# Antibody design against an EexN family lipoprotein

A lysine juts from a helix of the target, an EexN family lipoprotein, into the light-chain loops of the starting antibody Fv. Farther along the site, phenylalanines face the heavy chain. All structures and outcomes here come from a prediction model and may not reflect real binding.

Target sequence: MKKILILVVLFLTGCDNNKTVSYWSEHPEERTDYLKKCRNGDVDRSSQNCENARISQSREKTSESFKFFENAFKN

Starting design: VH: EVQLQESGTELVKPGASVKISCKASGYTFTDYYMHWVKQRPEQGLEWIGYINPKTGLTKYNEKFKVKATLTADQSSSTAYMQLNSLTSEDSAVYFCKRVHPISPEGDYWGQGTTLTVSS VL: DIELTQSPSSLSASLGGKVTITCKASQDIDGLLGWYQHKPGKGPRLLIHYSELRAPGIPSRFRGSGSGRDYSFSISNLEGGDIATYYCLQWYYGSTFGGGTKLEIK

Predicted complex (target, then binder):
């Protein structure tokens, strides 16, 4: 009984919560905190979560780089 | 399939002007910036500038601000670069390059246009 | 304009070896830097974007890193197909290429 309960708990706590690039884009503060864990090695830096968070940040910063010229576009 | 078809090889005399074309197909022309890049064997790659085909807004490398004029024609899905007051320093291969406004990994390059400035 | 100082200007290495190329920006560019491979007769190919992200289809032996002003690019397990000129490019403000690194493989 105790051995079975321990294995069940480990499987439930080990379930991966893969988040999409869109999720990270909609949650920038959570993304910033998570990317610190990726850099520090607190999570696997090669994981899909870390990759998707980096892609999200890359796209936000690239968009900001171009927006200075697009302000005149909106007028 | 995405294609950027540049105009053919140009042989021109010093002091003249040339207009290089880049015809886009296989995507929505106005959704991407068009960049221009100069390549010389000894000097490598140099960024000239870009145009937003939707708005006509341009940004130039300061080195090329007087030399180059970038335009785009939405109806023909064609970007243009005019180079003025040609000298031997302008002899190069010129690439057009499609760039996504937020996804830098989404670029695509034309085949290049060879310009030779000779008397 | 932002300057990119790329080093070295040329390299020679053996098959199966590893090379490292550096790129130093004249100011902080916030990781908005990529690495391109250019072979004669072809358009340049994007290998790395956002300093460390591999472009689609690029094998893991191509690696980028860095932040602020200081960026690195490496190729491990060198193959004959890696003979090319490599460039860094920034898009933080306008755009700028580094001076390039010609790679030869013995």
């Amino acid at each position: 009984m105790k051995k079975i309960l321990i294995l069940v708990v480990l499987f439930l706590t080990g379930c991966d919560n893969n988040k999409t690039v869109s999720y990270w884009s909609e949650h920038p503060e959570e993304r910033t905190d998570y990317l610190k864990k990726c850099r520090n090695g607190d999570v696997d830096r090669s994981s899909q979560n870390c990759e998707n968070a980096r892609i999200s940040q890359s796209r936000e910063k690239t968009s900001e780089s171009f927006k200075f010229f697009e302000n005149a576009f909106k007028n | 399939e995405v294609q950027l078809q540049e105009s053919g090889t140009e042989l021109v005399k010093p002091g003249a002007s040339v207009k290089i074309s880049c015809k886009a197909s296989g995507y929505t022309f106005t959704d991407y910036y068009m960049h221009w890049v100069k390549q010389r064997p000894e000097q490598g790659l140099e960024w000239i500038g870009y145009i937003n085909p939707k708005t006509g807004l341009t940004k130039y490398n300061e080195k090329f601000k007087v030399k180059a004029t970038l335009t785009a024609d939405q109806s023909s899905s064609t970007a243009y670069m005019q180079l003025n007051s040609l000298t031997s320093e302008d002899s190069a291969v010129y690439f057009c390059k499609r760039v996504h406004p937020i996804s830098p990994e989404g670029d695509y390059w034309g085949q290049g246009t060879t310009l030779t400035v000779s008397s | 304009d932002i300057e990119l100082t790329q080093s070295p200007s040329s390299l020679s290495a053996s098959l199966g070896g590893k090379v490292t190329i550096t790129c130093k920006a004249s100011q902080d560019i916030d990781g908005l830097l990529g690495w391109y491979q250019h072979k004669p007769g072809k358009g340049p190919r994007l290998l790395i974007h956002y300093s460390e992200l591999r472009a689609p289809g690029i094998p893991s032996r191509f690696r980028g890193s860095g932040s602020g002003r200081d960026y690195s690019f490496s190729i491990s397990n060198l193959e004959g197909g890696d003979i090319a000129t490599y460039y860094c490019l920034q898009w933080y403000y306008g755009s700028t290429f580094g001076g390039g690194t010609k790679l030869e493989i013995k």

Numbering is sequential along each chain. Binder residues are marked heavy or light, and all others are the target's. Each round mutates the baseline, the best design so far, and is compared with it.

## The light chain at K61 and S65

Following light D30S + Y92F in round 1, predicted binding is reduced. Light D30 in CDR-L1 forms a salt bridge with target K61, which neutral serine cannot do. Light Y92 in CDR-L3 hydrogen-bonds to S65 through its backbone. The variant has no reliable pose, and neither mutation can be blamed alone.

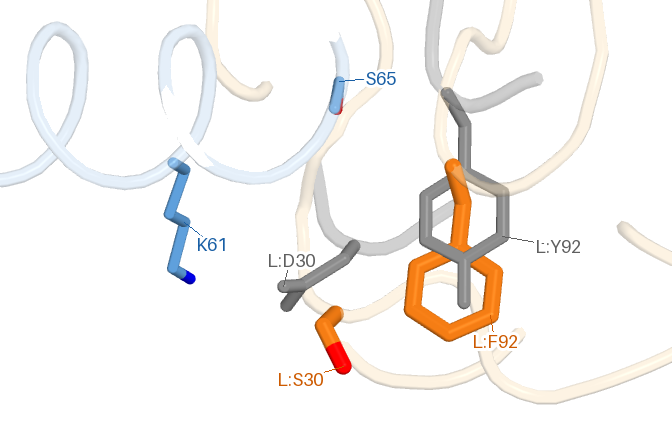
Light D30S + Y92F near target K61 and S65, with old side chains gray, new ones orange and target residues blue. The close-ups each come from a single predicted structure, whose polar contacts are dashed; the text follows the consensus of the predictions, so the two can differ.

In round 2, the computed outcome for light Y50L + Y92R is a loss. Light Y50 in CDR-L2 hydrogen-bonds to Q57 and lies against Q57, S58 and K61. Leucine lacks its ring and hydroxyl, while arginine adds positive charge near an already basic helix. Either could matter, but the model cannot place this variant with confidence.

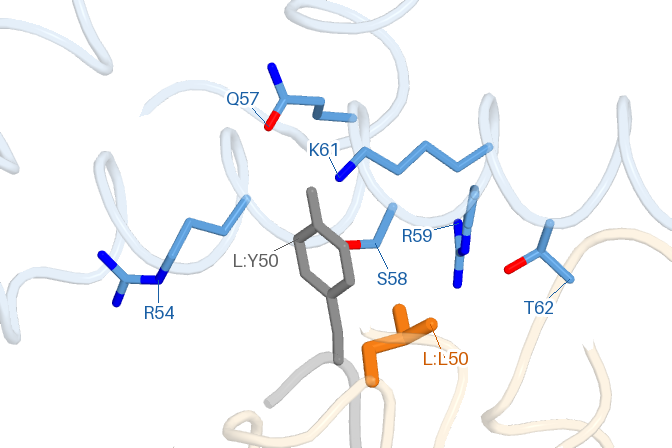
Light Y50L among target R54, Q57, S58, R59, K61 and T62.

The round 3 binder, with light L32G + Y50T, is predicted to underperform the baseline. Light L32 in CDR-L1 rests against K61, as does light Y50. Shrinking both probably leaves the lysine's hydrocarbon stem uncovered, though no dependable pose confirms this.

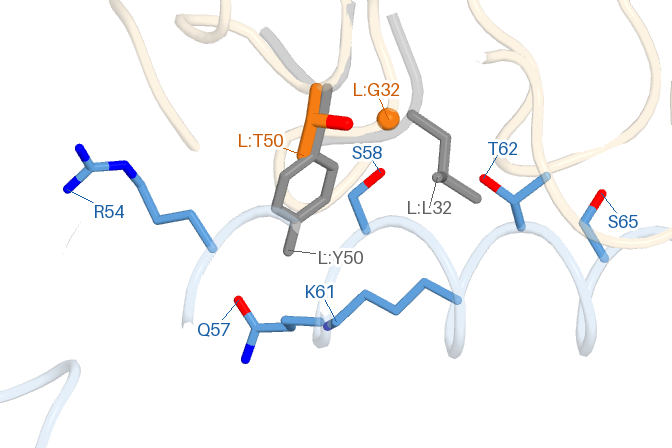
Light L32G + Y50T overlaid on the earlier pose, near target Q57, S58 and K61.

## CDR-H3 and CDR-L3 along the helix

For round 4, calculations indicate that heavy S103G disfavors complex formation. This CDR-H3 serine hydrogen-bonds to R59. The new pose is uncertain, but glycine has no hydroxyl and may also loosen the loop.

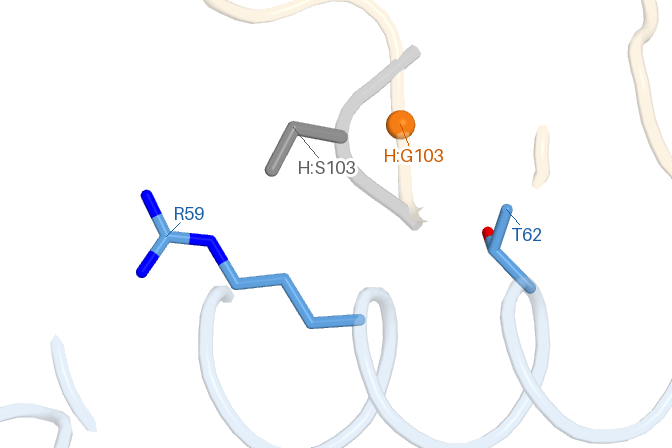
Heavy S103G beside target R59 and T62.

With heavy S103P + light Y92W in place in round 5, the binder is expected to fall short of the baseline. Proline also removes the hydroxyl near R59, and tryptophan adds bulk beside S65. No clear pose emerges, and the two effects cannot be separated.

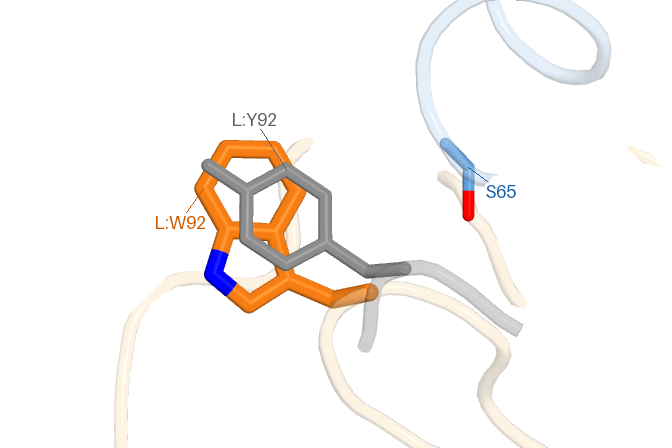
Light Y92W overlaid on the earlier pose, beside target S65.

Following light Y92K in round 6, modelled binding weakens, and the complex is left unresolved. Lysine could in principle keep the backbone bond to S65. The loss from this single mutation therefore suggests that the side chain matters too, perhaps by supporting the loop.

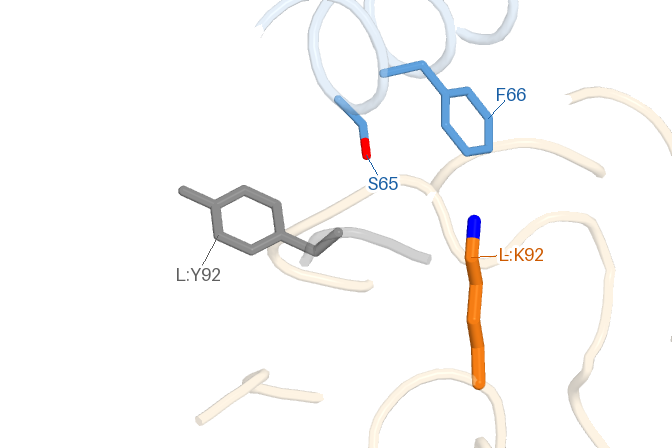
Light Y92K overlaid on the earlier pose, near target S65 and F66.

Round 7 tries heavy P104D, and the predicted outcome is a loss. This CDR-H3 proline sits against T62. Aspartate swaps a rigid, nonpolar ring for a charge that is costly to bury, a plausible explanation in the absence of a trustworthy pose.

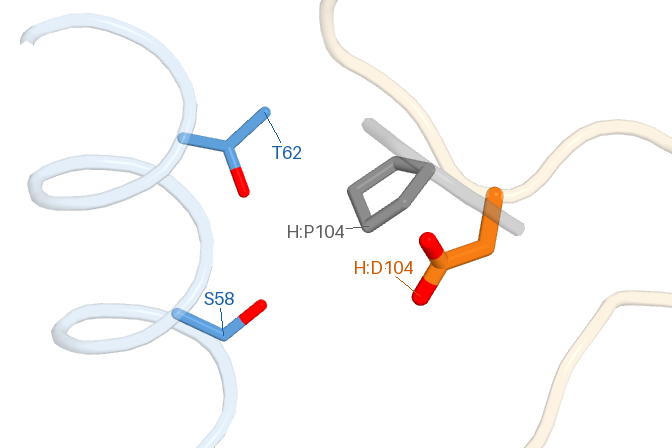
Heavy P104D overlaid on the earlier pose, near target S58 and T62.

In round 8, the binder with heavy P101G is computed to trail the baseline. Heavy P101 only grazes T62, S63 and F66, and the variant's placement is unclear. With so little contact at stake, the proline's role may be to shape CDR-H3.

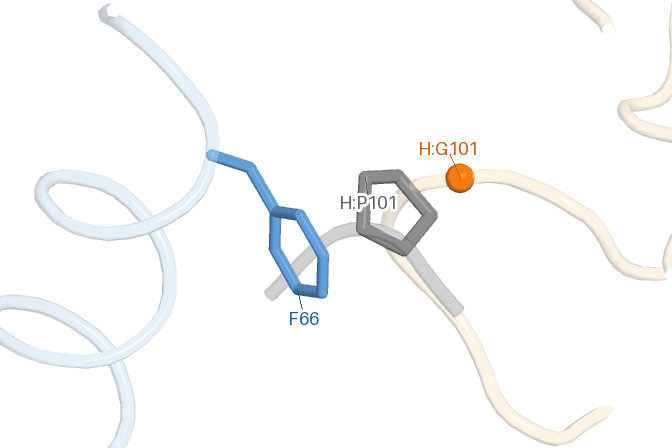
Heavy P101G overlaid on the earlier pose, near target F66.

## CDR-L2 at Q57

Calculations for round 9 indicate that light Y50I works against complex formation, and they give no firm pose. Isoleucine cannot hydrogen-bond to Q57 through its side chain or offer a flat face to S58 and K61. Hydrophobicity alone appears insufficient here.

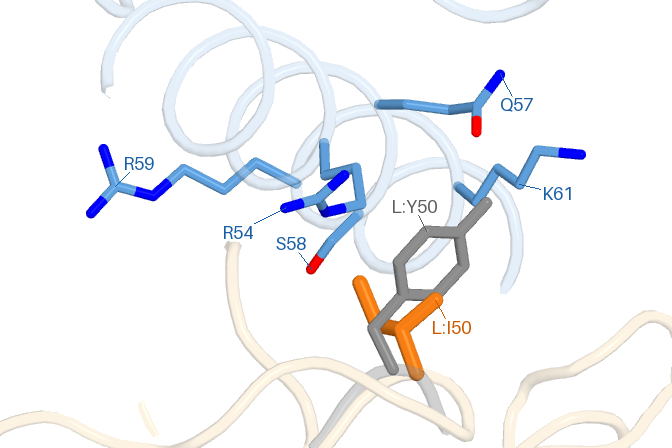
Light Y50I overlaid on the earlier pose, near target Q57, S58 and K61.

## The heavy-chain rim near E70

With heavy Y32F + T55N in place in round 10, the binder is predicted to outperform the baseline. Position 32 in CDR-H1 has no stable target contact before or after. Position 55 in CDR-H2 goes from none to brushing E70, and light Y50 gains a hydrogen bond to K61. The benefit may be indirect and cannot be assigned to either mutation. Both carry forward into the new baseline.

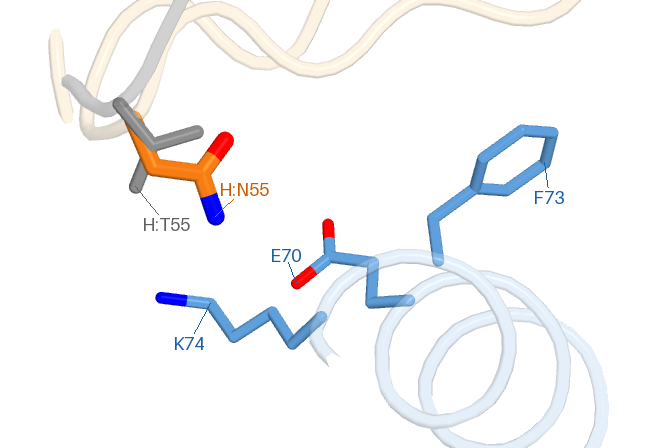
Heavy T55N near target E70, F73 and K74.

## The light chain around K61

Following light L32E + Y50N in round 11, predicted binding drops sharply. Glutamate might pair with K61, but both mutations strip away nonpolar surface that lies against the lysine. The model finds no convincing arrangement for the pair.

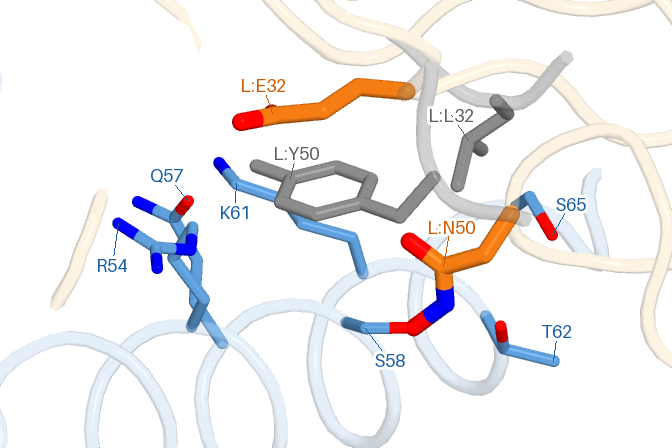
Light L32E + Y50N near target Q57, S58 and K61.

In round 12, the computed outcome for light L32I is a large loss, with no reliable pose. Isoleucine matches leucine in size but branches closer to the backbone. The fit against K61 seems to depend on exact shape, consistent with the losses in the glycine and glutamate variants.

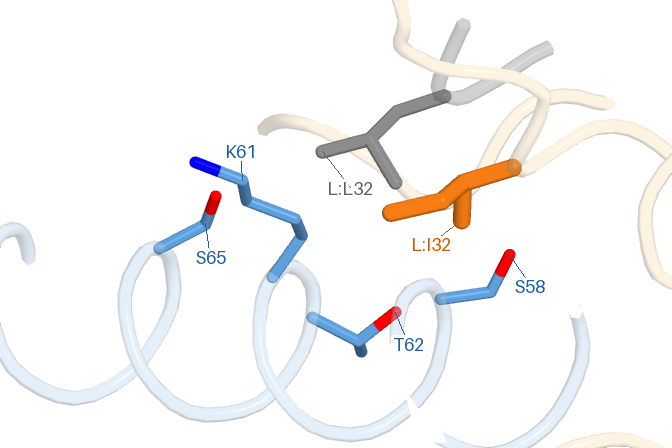
Light L32I near target S58, K61, T62 and S65.

## CDR-H1 at F66

The round 13 binder, with heavy Y33F, is predicted to outbind the baseline. The CDR-H1 ring stays against F66 but gives up its hydrogen bond to E70. Heavy I102 gains packing on R59. Meanwhile heavy Y50 leaves F66, and the bonds from heavy N52 to E70 and light Y92 to S65 disappear. These contacts do not explain the gain, but they suggest the hydroxyl is dispensable. Heavy Y33F joins the baseline.

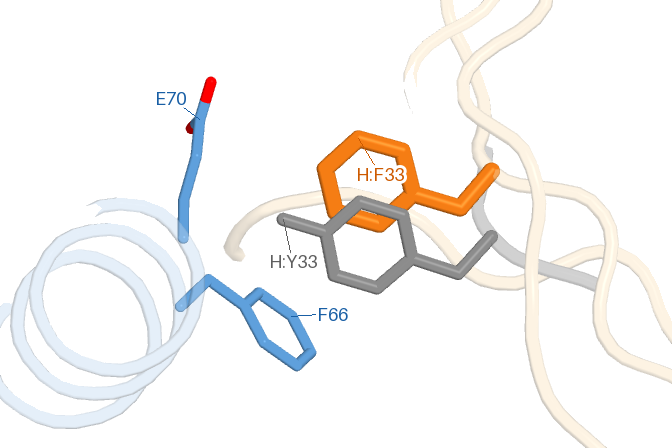
Heavy Y33F beside target F66 and E70.

## CDR-L2 and CDR-L3 at the helix face

For round 14, calculations indicate that light Y50Q strongly disfavors complex formation. The tyrosine now hydrogen-bonds to both Q57 and K61. Glutamine can make such bonds, yet no credible pose results. Together with Y50I, this suggests the position needs both a ring and a polar tip.

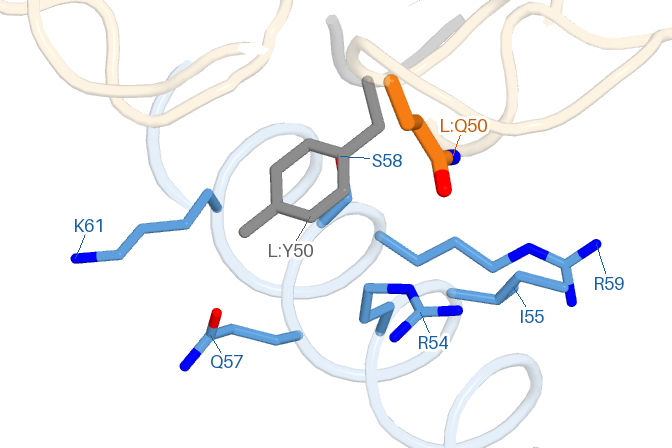
Light Y50Q near target Q57, S58 and K61.

With light Y92H + S95Y in place in round 15, the binder is expected to fall far below the baseline. Light Y92 only skims S65 at this stage, and light S95 has no lasting target contact. The mutations may disturb CDR-L3 itself, but the pose is too uncertain to tell.

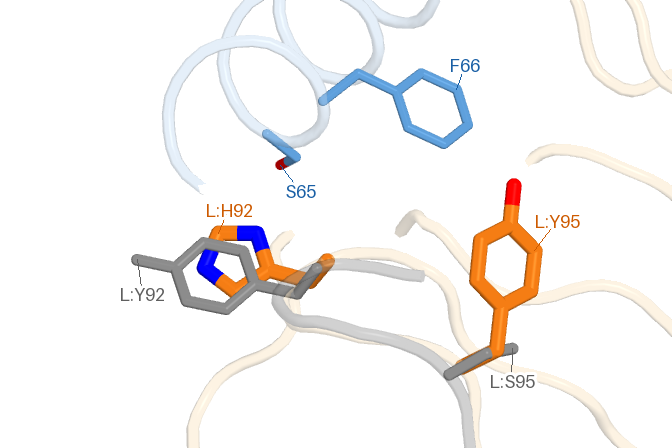
Light Y92H + S95Y near target S65 and F66.

## CDR-H1 and CDR-H3 around F66

Following heavy F33Y + G106L in round 16, predicted binding is greatly enhanced. The restored tyrosine packs on F66 without recovering its bond to E70, and position 106 in CDR-H3 has no steady contact as either residue. Heavy N52 regains its bond to E70, while heavy K59 bonds to the A72 backbone and packs on N75. Heavy I102 leaves S63, and light W91 loses its backbone bond to S65.

This becomes the baseline. It differs from the lower-ranked round 10 design only by heavy G106L, so the leucine appears to help, perhaps by steadying the loop. Whether tyrosine or phenylalanine at heavy 33 better complements it is untested.

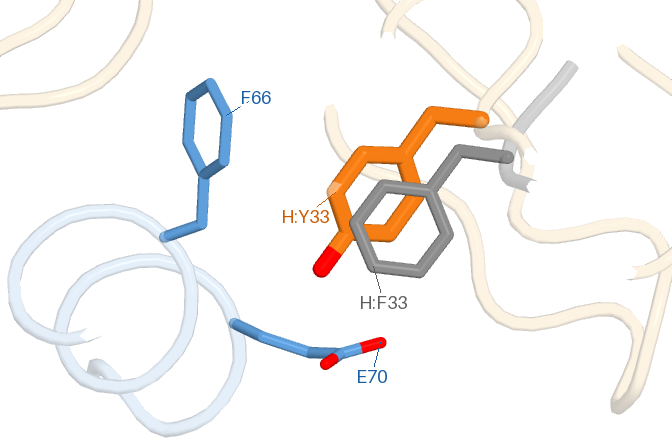
Heavy F33Y beside target F66 and E70.

## CDR-L2 at R54 and CDR-H3 at F66

In round 17, the predicted outcome for light L53T is a large loss. Threonine still touches R54 and I55, as leucine does. Heavy L57, P101 and I102 gain packing on F73, F66 and S63, respectively. However, heavy W47 leaves F69, and heavy K59 loses its bonds to the F69 and E70 backbone. The smaller, more polar residue may let the whole target shift.

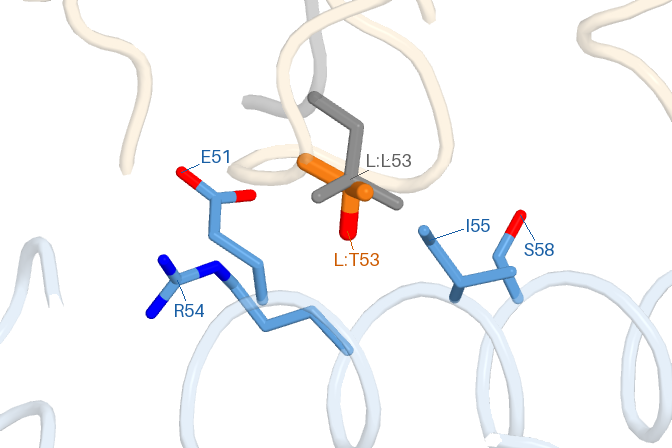
Light L53T near target E51, R54, I55 and S58.

The round 18 binder, with heavy P101R, is computed to lag far behind the baseline. Arginine, like proline, makes only glancing contact with T62, S63 and F66. Heavy I102 regains S63, but heavy L57 leaves E70 and heavy K59 loses the same backbone bonds as in round 17. As with glycine, a change in loop shape is a plausible cause.

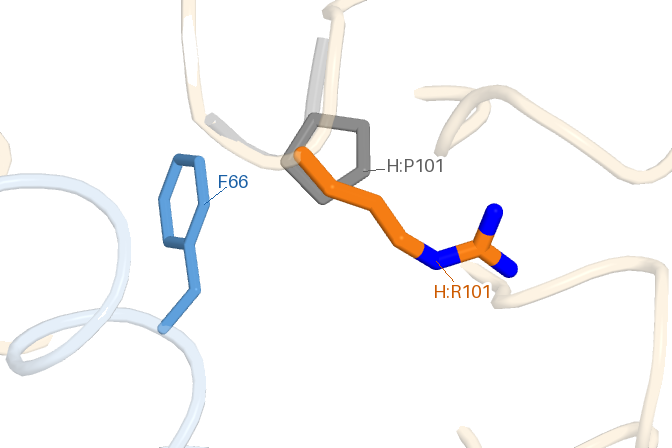
Heavy P101R near target F66.

## What the target favors

The best design comes from round 16 and carries heavy Y32F + T55N + G106L. Its predicted binding is far better than the start's, with moderate confidence in the interface.

Final design: VH: EVQLQESGTELVKPGASVKISCKASGYTFTDFYMHWVKQRPEQGLEWIGYINPKNGLTKYNEKFKVKATLTADQSSSTAYMQLNSLTSEDSAVYFCKRVHPISPELDYWGQGTTLTVSS VL: DIELTQSPSSLSASLGGKVTITCKASQDIDGLLGWYQHKPGKGPRLLIHYSELRAPGIPSRFRGSGSGRDYSFSISNLEGGDIATYYCLQWYYGSTFGGGTKLEIK

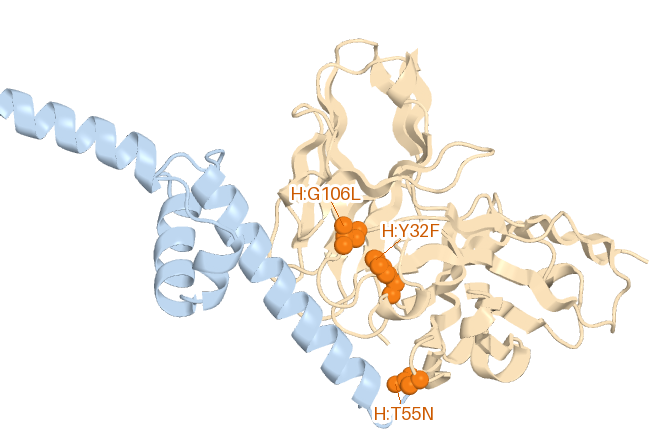
The final complex, with the target pale blue, the binder pale orange and side chains that differ from the start as orange spheres.

Around target K61, the predictions favor tyrosine at light 50 and leucine at light 32, alongside the salt bridge from light D30. Toward R54 and I55, they favor leucine at light 53, next to the salt bridge from light E52. Light W91, never varied, lies against T62 and F66, and tyrosine remains preferred at light 92.

In CDR-H3, the modelled interface favors prolines at heavy 101 and 104 and serine at heavy 103, which engages R59 together with heavy E105. Target F66 takes either tyrosine or phenylalanine at heavy 33. Heavy W47, heavy Y50 and light Y93 cover F69, while heavy N52 bonds to E70 and heavy K59 to the nearby backbone, though none of these is tested by mutation.

The predictions argue against trimming or reshaping the side chains around K61, replacing the CDR-H3 prolines, or putting lysine at light 92. They favor leaving that core intact and varying heavy-chain positions at its edge, where residues with little direct contact may improve the fit.